Side-chain substitutions in a nanobody directed at an archaeal ACT domain protein

A surface that mixes aromatic, aliphatic and charged groups poses a chemical problem: a binder must cover the nonpolar parts while replacing the hydrogen bonds that polar groups made with water. The target here, an ACT domain protein from an uncultured archaeon, offered such a surface on a helix and its neighbouring loops and strand. All structures and binding outcomes below were computed, and none was measured.

Target sequence: MKQLTIVTDDRVGLLADISYILGRSRINIDSISAGVAGGKAFINLSINDASRATALLKTNKYEVVESDMLVVKLPDTPGELAAVSKKLTDANISIQSVAVLAKGENVVFDGIKVDKIESARKLLKEYIDFEK

Starting nanobody (VHH) sequence: QVQLVESGGGLVQPGGSLRLSCAASGFTFRNYIMSWVRQAPGEGFEWVSSIITSGGTFDGDSAKGRFTTSRDDAKNTLYLQMSNLQPEDTGVYYCATIRVYGDTITLDSWGQGTQVTVSS

The predicted pose of the binder on its target:
Amino acid sequence: MKQLTIVTDDRVGLLADISYILGRSRINIDSISAGVAGGKAFINLSINDASRATALLKTNKYEVVESDMLVVKLPDTPGELAAVSKKLTDANISIQSVAVLAKGENVVFDGIKVDKIESARKLLKEYIDFEK
Amino acid sequence: QVQLVESGGGLVQPGGSLRLSCAASGFTFRNYIMSWVRQAPGEGFEWVSSIITSGGTFDGDSAKGRFTTSRDDAKNTLYLQMSNLQPEDTGVYYCATIRVYGDTITLDSWGQGTQVTVSS
């Protein structure tokens, strides 16, 4: 199973629509987690065909996060990004860029571009489950 | 309880037009993906079209270029505008809700159907 992240304007029915679009092409969604901040929805999918899913989602005007970027949900408090950066550095994972993708009232969604995406995803597993 | 009531069917000559309606109640209509399905006499069910919650549509081969599916979430109503009708379009037209399980799409709740007859 591969992971991909969708960034889109938040609305009712979003998950149902995405599930239908992918299901029509027989792409199985194994797991899904979603978070909202600043009017944006972040949807993390575990799927069996990431290449076809990305193509279908882009055709339907959804933005899919680049494969070397990890989207993390952090509390909007001092030191949280530094702690994540230290975990990555301690594990010999290089951070290539960091961007704030959305800010909510007490939460930030950051995009972190890394050189070892699968290692980073495993290391930061608790930060990519957007429902925690 | 989910209820779907189709209307607008009738007898029409080849080349004619009909507008079908599906009145929905017992659920939050705007949150559901909806579908039109038809059954010709003695045949199985044929998917006609679907409309997702954002309003985007997906058409079966029989509907492309001739049928337009729309929804009015304020009125809890699904529509099928049919044009250039032919005898092979004769059948009972049903509206249904869609449920998705992984890679499997199923029709969950159905209406009773409305008869469309295309005959000279």

Numbering is sequential along each chain, not by an antibody scheme. In the starting model, binder residues Ile33, Ser50, Ile52, Phe58, Ile98, Val100 and Ile105 surrounded target Tyr20, while binder Thr53 and Ser54 hydrogen-bonded to target Asp17. Each round altered one binder residue in the parent sequence, the best design up to that point.

Round 1 introduced I52H in CDR2, and predicted affinity decreased sharply. Ile52 had rested against Asp17 and Tyr20 on the target helix. The histidine variant could not be placed reliably, so its contacts were unknown, but a rigid, polar ring may have suited this space poorly.

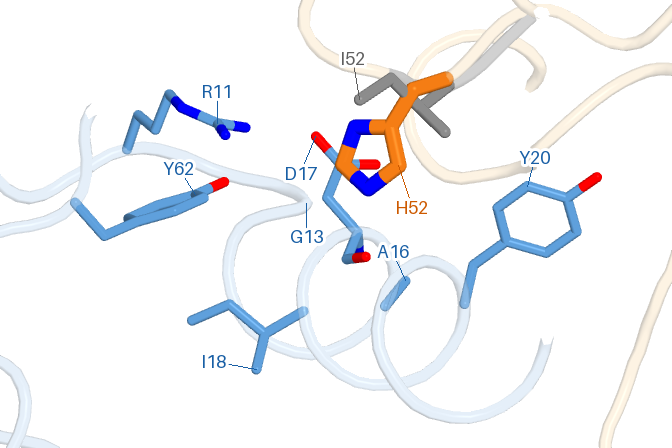
I52H laid onto the earlier design's pose near target Asp17 and Tyr20, with the old side chain gray, the new one orange and target residues blue. Here and below, any dashes link polar atoms that lie close in one sampled model; the discussion ignores those that don't recur across predictions.

In round 2, I52L came out ahead in the prediction. Leucine kept the contacts with target Asp17 and Tyr20 and also reached Ile21. Moving the branch one carbon outward probably let the same hydrocarbon volume cover more of the helix. This variant became the parent sequence.

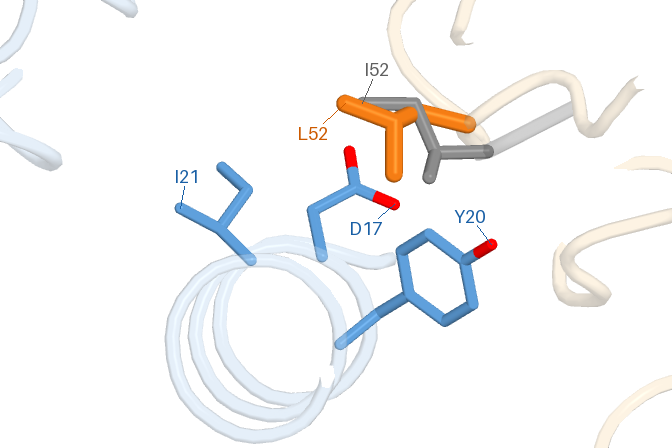
I52L beside target Asp17, Tyr20 and Ile21.

L52F, in round 3, was predicted to be severely damaging. Leucine's fit against target Asp17, Tyr20 and Ile21 gave way to an uncertain binding geometry. Phenylalanine is also hydrophobic, so its size or flat shape was the likelier obstacle.

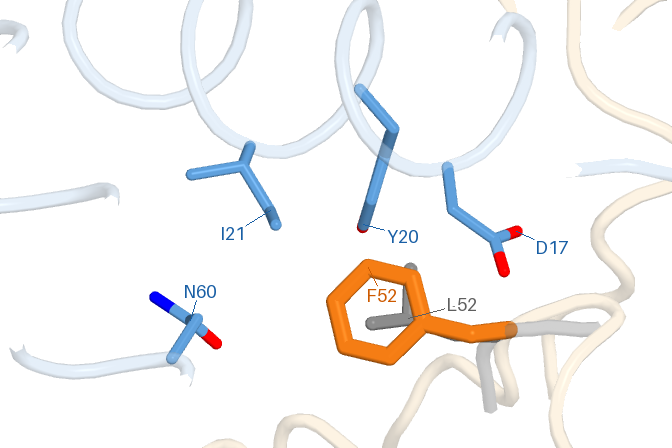
L52F with target Asp17, Tyr20, Ile21 and Asn60.

Round 4 tested N31Y in CDR1 and left predicted affinity essentially unchanged. Both side chains touched only Val12, in a target loop, and the larger ring found no further partner. Asn31 was retained.

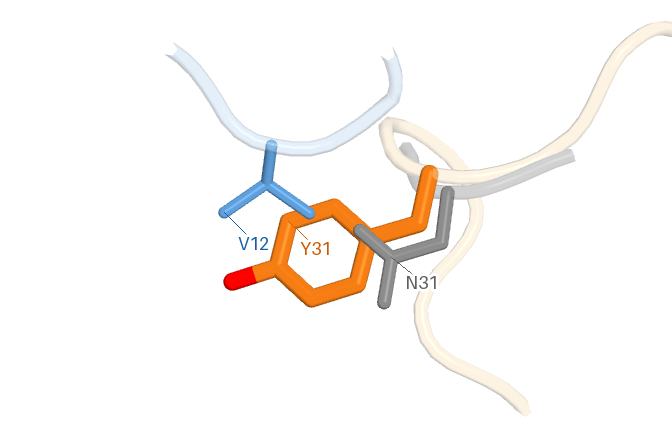
N31Y next to target Val12.

With I33D in round 5, the design fell far behind in the prediction. Ile33 of CDR1 had covered target Ala16 and Tyr20, and the variant yielded no dependable complex. Stripping water from a carboxylate to set it against a methyl group and an aromatic ring was presumably costly.

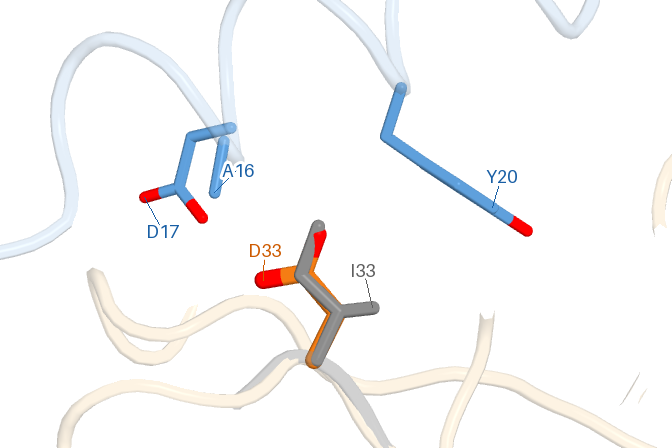
I33D laid onto the earlier design's pose, with target Ala16, Asp17 and Tyr20.

Round 6 made T53S in CDR2, which lowered predicted affinity steeply. The Thr53 side chain had hydrogen-bonded to target Arg11, Asp17 and the Gly13 backbone. Serine lost these bonds and bonded to the Val12 backbone instead, although it still touched Gly13 and kept its main-chain bond to Asp17. Threonine's methyl group may have held the hydroxyl in the orientation this network needed.

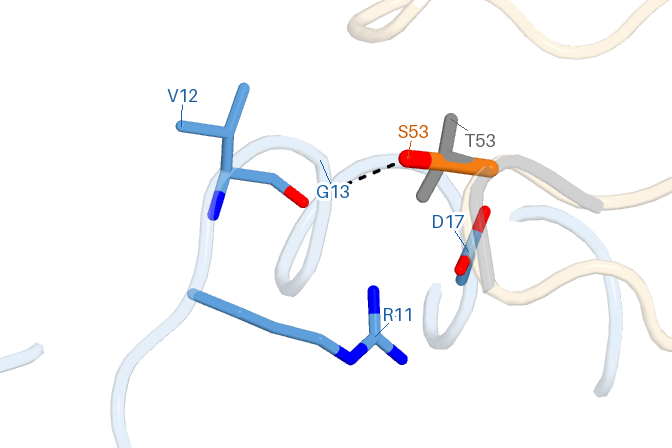
T53S among target Arg11, Val12, Gly13 and Asp17.

In round 7, L52D was predicted to be highly damaging, and the model did not settle on a trustworthy arrangement. Aspartate resembles leucine in outline, but it would bring a negative charge close to target Asp17 and remove the nonpolar cover from Tyr20 and Ile21.

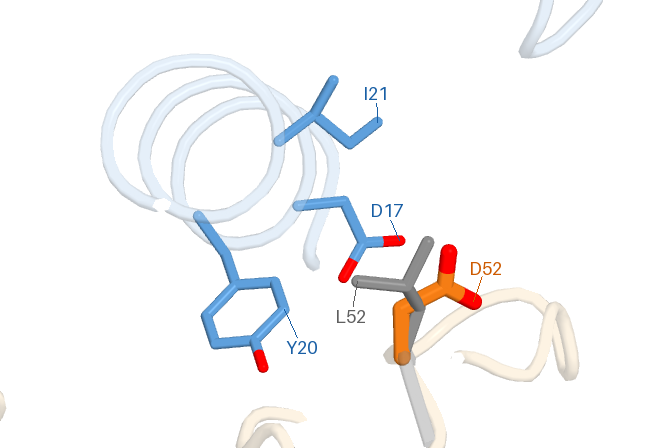
L52D laid onto the earlier design's pose, with target Asp17, Tyr20 and Ile21.

G102P, the CDR3 substitution of round 8, was predicted to be tolerated, without gain. Glycine had only grazed target Gly23, Ile27 and Asn28, and proline made similarly faint contact with Asn28 and Ile29. Binder Asp103 lost its contacts with target Arg26 and Asn28, suggesting that these contributed little. Gly102 stayed in the parent sequence.

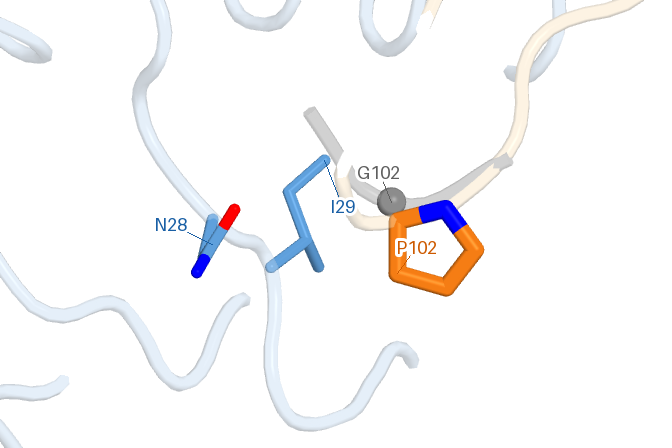
G102P near target Asn28 and Ile29.

Round 9 brought I33L, which came out level with the parent sequence in the prediction. Leucine met target Ala16 and Tyr20 just as isoleucine had. Taken with the aspartate result, this suggested that nonpolar character mattered here more than branching. Ile33 was kept.

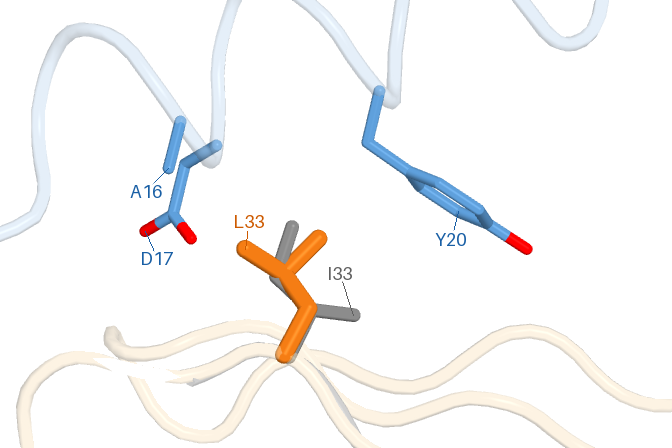
I33L with target Ala16, Asp17 and Tyr20.

Predicted affinity was about the same after N31I in round 10, and the substitution was not carried forward. Isoleucine, like asparagine and tyrosine, contacted target Val12 alone. Similar results from three such different side chains implied a peripheral, permissive position.

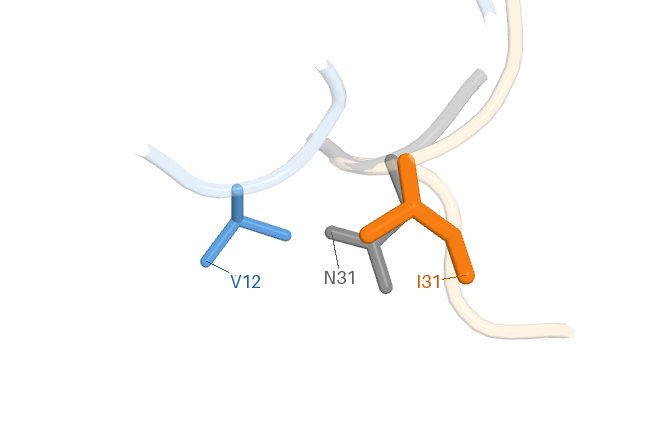
N31I next to target Val12.

Round 11 examined L52T, and the variant came out far behind in the prediction. Threonine still touched target Asp17 but no longer reached Tyr20 or Ile21, and binder Asp103 lost contact with target Arg26. The shorter, more polar side chain probably left the helix's hydrophobic patch poorly covered.

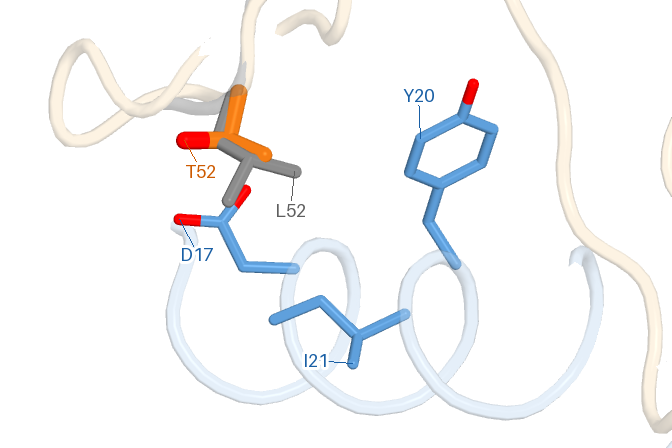
L52T with target Asp17, Tyr20 and Ile21.

S54P in round 12 caused a large decrease in predicted affinity, with no reliable model of the complex. Ser54 in CDR2 had hydrogen-bonded to target Asp17 through its backbone. Proline has no amide hydrogen to donate and also restricts the main chain, so it may have broken this bond or distorted the loop carrying Thr53.

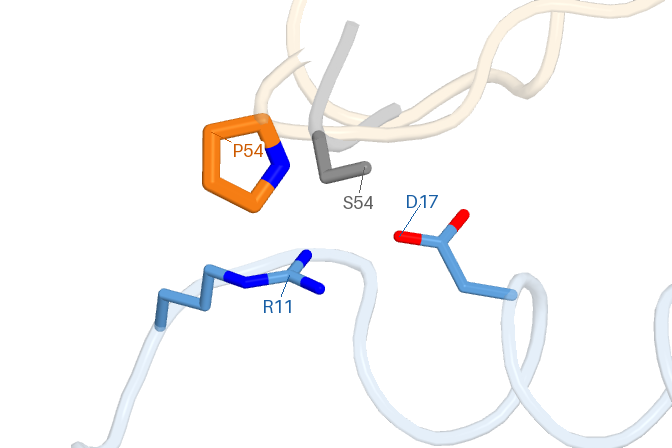
S54P near target Arg11 and Asp17.

In round 13, F58E was predicted to be damaging. In the parent sequence, this CDR2 phenylalanine lay against target Tyr20, Ile21 and Arg24. Glutamate replaced that packing with a hydrogen bond to Tyr20 and a salt bridge to Arg24. These polar interactions, which compete with water, apparently did not repay the loss of the ring.

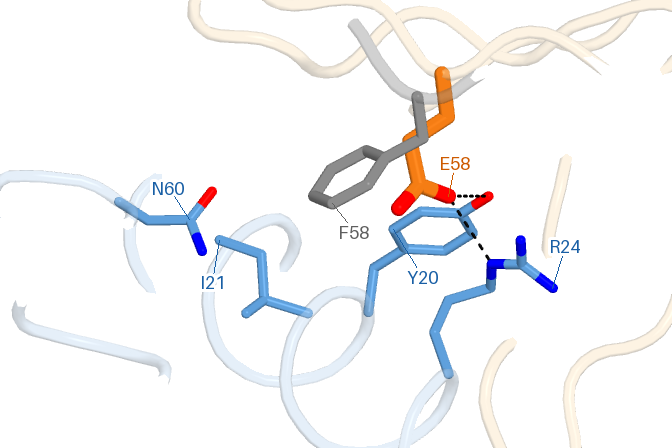
F58E with target Tyr20, Ile21, Arg24 and Asn60.

Round 14 introduced G102L, and predicted affinity increased. Where glycine had made only marginal contact, leucine settled against target Ile29 and the strand residues Ser31 and Ile32, and its backbone hydrogen-bonded to Ser19. Binder Asp103 left target Arg26, gaining contact with Ile29 and a hydrogen bond to its backbone. The leucine seemed to anchor CDR3 on a largely unused nonpolar patch, and this variant became the parent sequence.

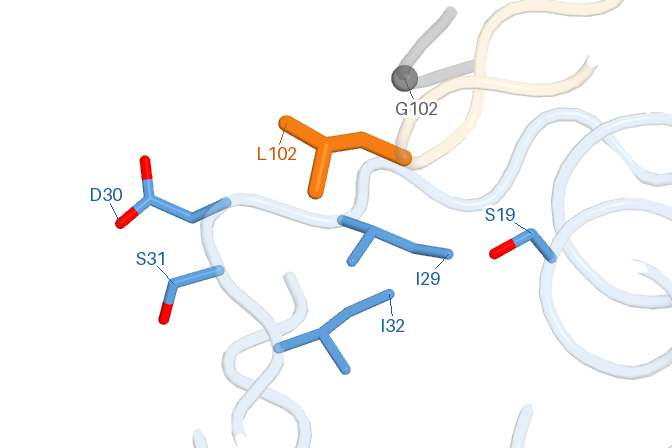
G102L with target Ser19, Ile29, Ser31 and Ile32, the old binder laid onto the new pose.

L102T, in round 15, came out behind in the prediction. Threonine merely brushed target Ile29, losing the contacts with Ser31 and Ile32 and the bond to Ser19, while binder Asp103 lost its hold on Ile29. Like glycine and proline, threonine was probably too short to occupy the patch.

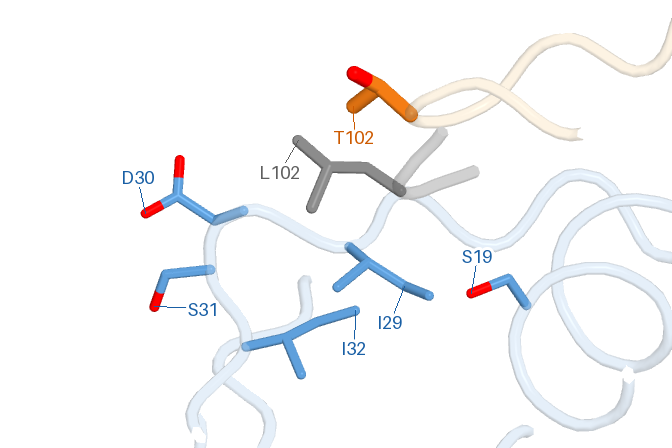
L102T with target Ser19, Ile29, Ser31 and Ile32.

In round 16, L102H decreased predicted affinity. Histidine gave up leucine's packing and its bond to target Ser19, and only skimmed Ile27, Asn28 and Ile29. Binder Asp103 shifted from target Ile29 back to Arg26, and binder Asn31 parted from target Val12. Bulk alone appeared insufficient when it came as a polar ring.

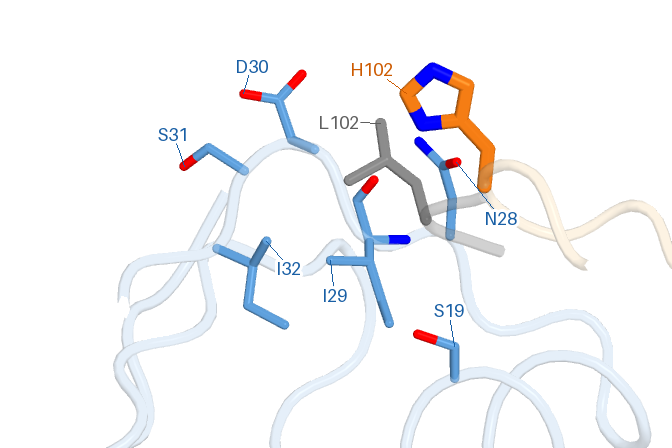
L102H with target Ser19, Asn28, Ile29, Ser31 and Ile32.

Round 17 made T53N, which was predicted to be damaging. Asparagine preserved the side-chain and backbone hydrogen bonds to target Asp17 and still touched Gly13, but lost the bonds to Arg11 and the Gly13 backbone. Binder Asp103 also lost its bond to the target Ile29 backbone. As with serine, hydrogen-bonding ability seemed inadequate without threonine's geometry.

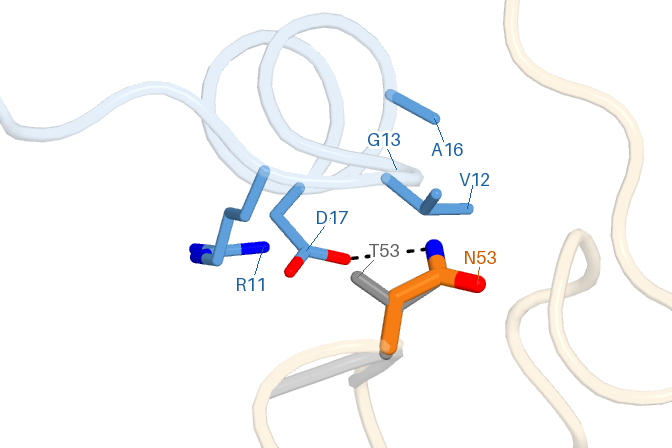
T53N among target Arg11, Gly13, Ala16 and Asp17.

Round 18 repeated L52F, now alongside Leu102, and the variant came out far behind in the prediction. This time phenylalanine was modelled against target Asp17, Tyr20 and Ile21, the same partners as leucine. However, binder Phe58 lost contact with target Ile21, binder Leu102 lost its bond to target Ser19, and binder Trp47 newly touched target Arg24. The ring may have fitted only by shifting the surrounding interface.

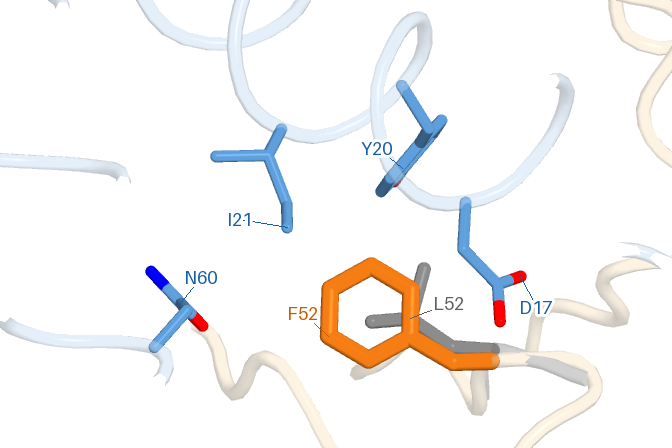
L52F with target Asp17, Tyr20, Ile21 and Asn60.

The best design overall was I52L/G102L, from round 14. It came out far ahead of the starting nanobody in the prediction, and its interface was modelled with confidence.

Final sequence: QVQLVESGGGLVQPGGSLRLSCAASGFTFRNYIMSWVRQAPGEGFEWVSSILTSGGTFDGDSAKGRFTTSRDDAKNTLYLQMSNLQPEDTGVYYCATIRVYLDTITLDSWGQGTQVTVSS

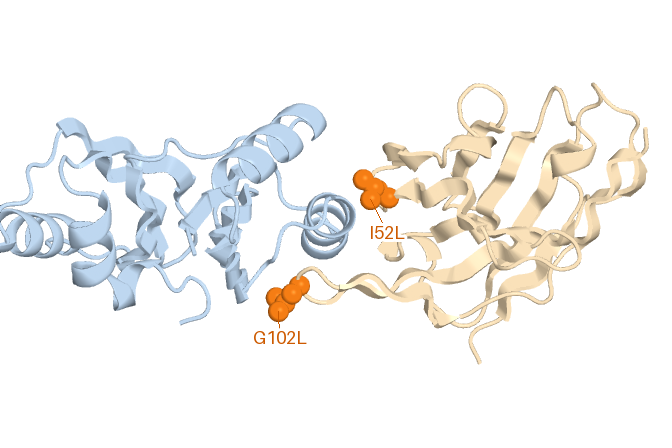
The final complex, with the target pale blue, the binder pale orange and the side chains that differ from the start as orange spheres.

The predictions favored nonpolar cover around target Tyr20, with leucine at binder position 52, isoleucine or leucine at 33, and phenylalanine over glutamate at 58. Binder Ser50, which hydrogen-bonded to Tyr20, and Ile98, Val100 and Ile105 completed this enclosure but were not varied. Around target Asp17, the predictions favored threonine at binder position 53, which also engaged Arg11 and Gly13, and a backbone able to donate a hydrogen bond at 54. At binder position 102 they favored leucine, long and nonpolar enough to reach target Ile29 and Ile32, whereas position 31 accepted every side chain tried.

The substitutions to avoid, by the same predictions, were acidic residues at 33, 52 or 58, rings or short polar side chains at 52, serine or asparagine at 53, proline at 54, and threonine or histidine in place of Leu102.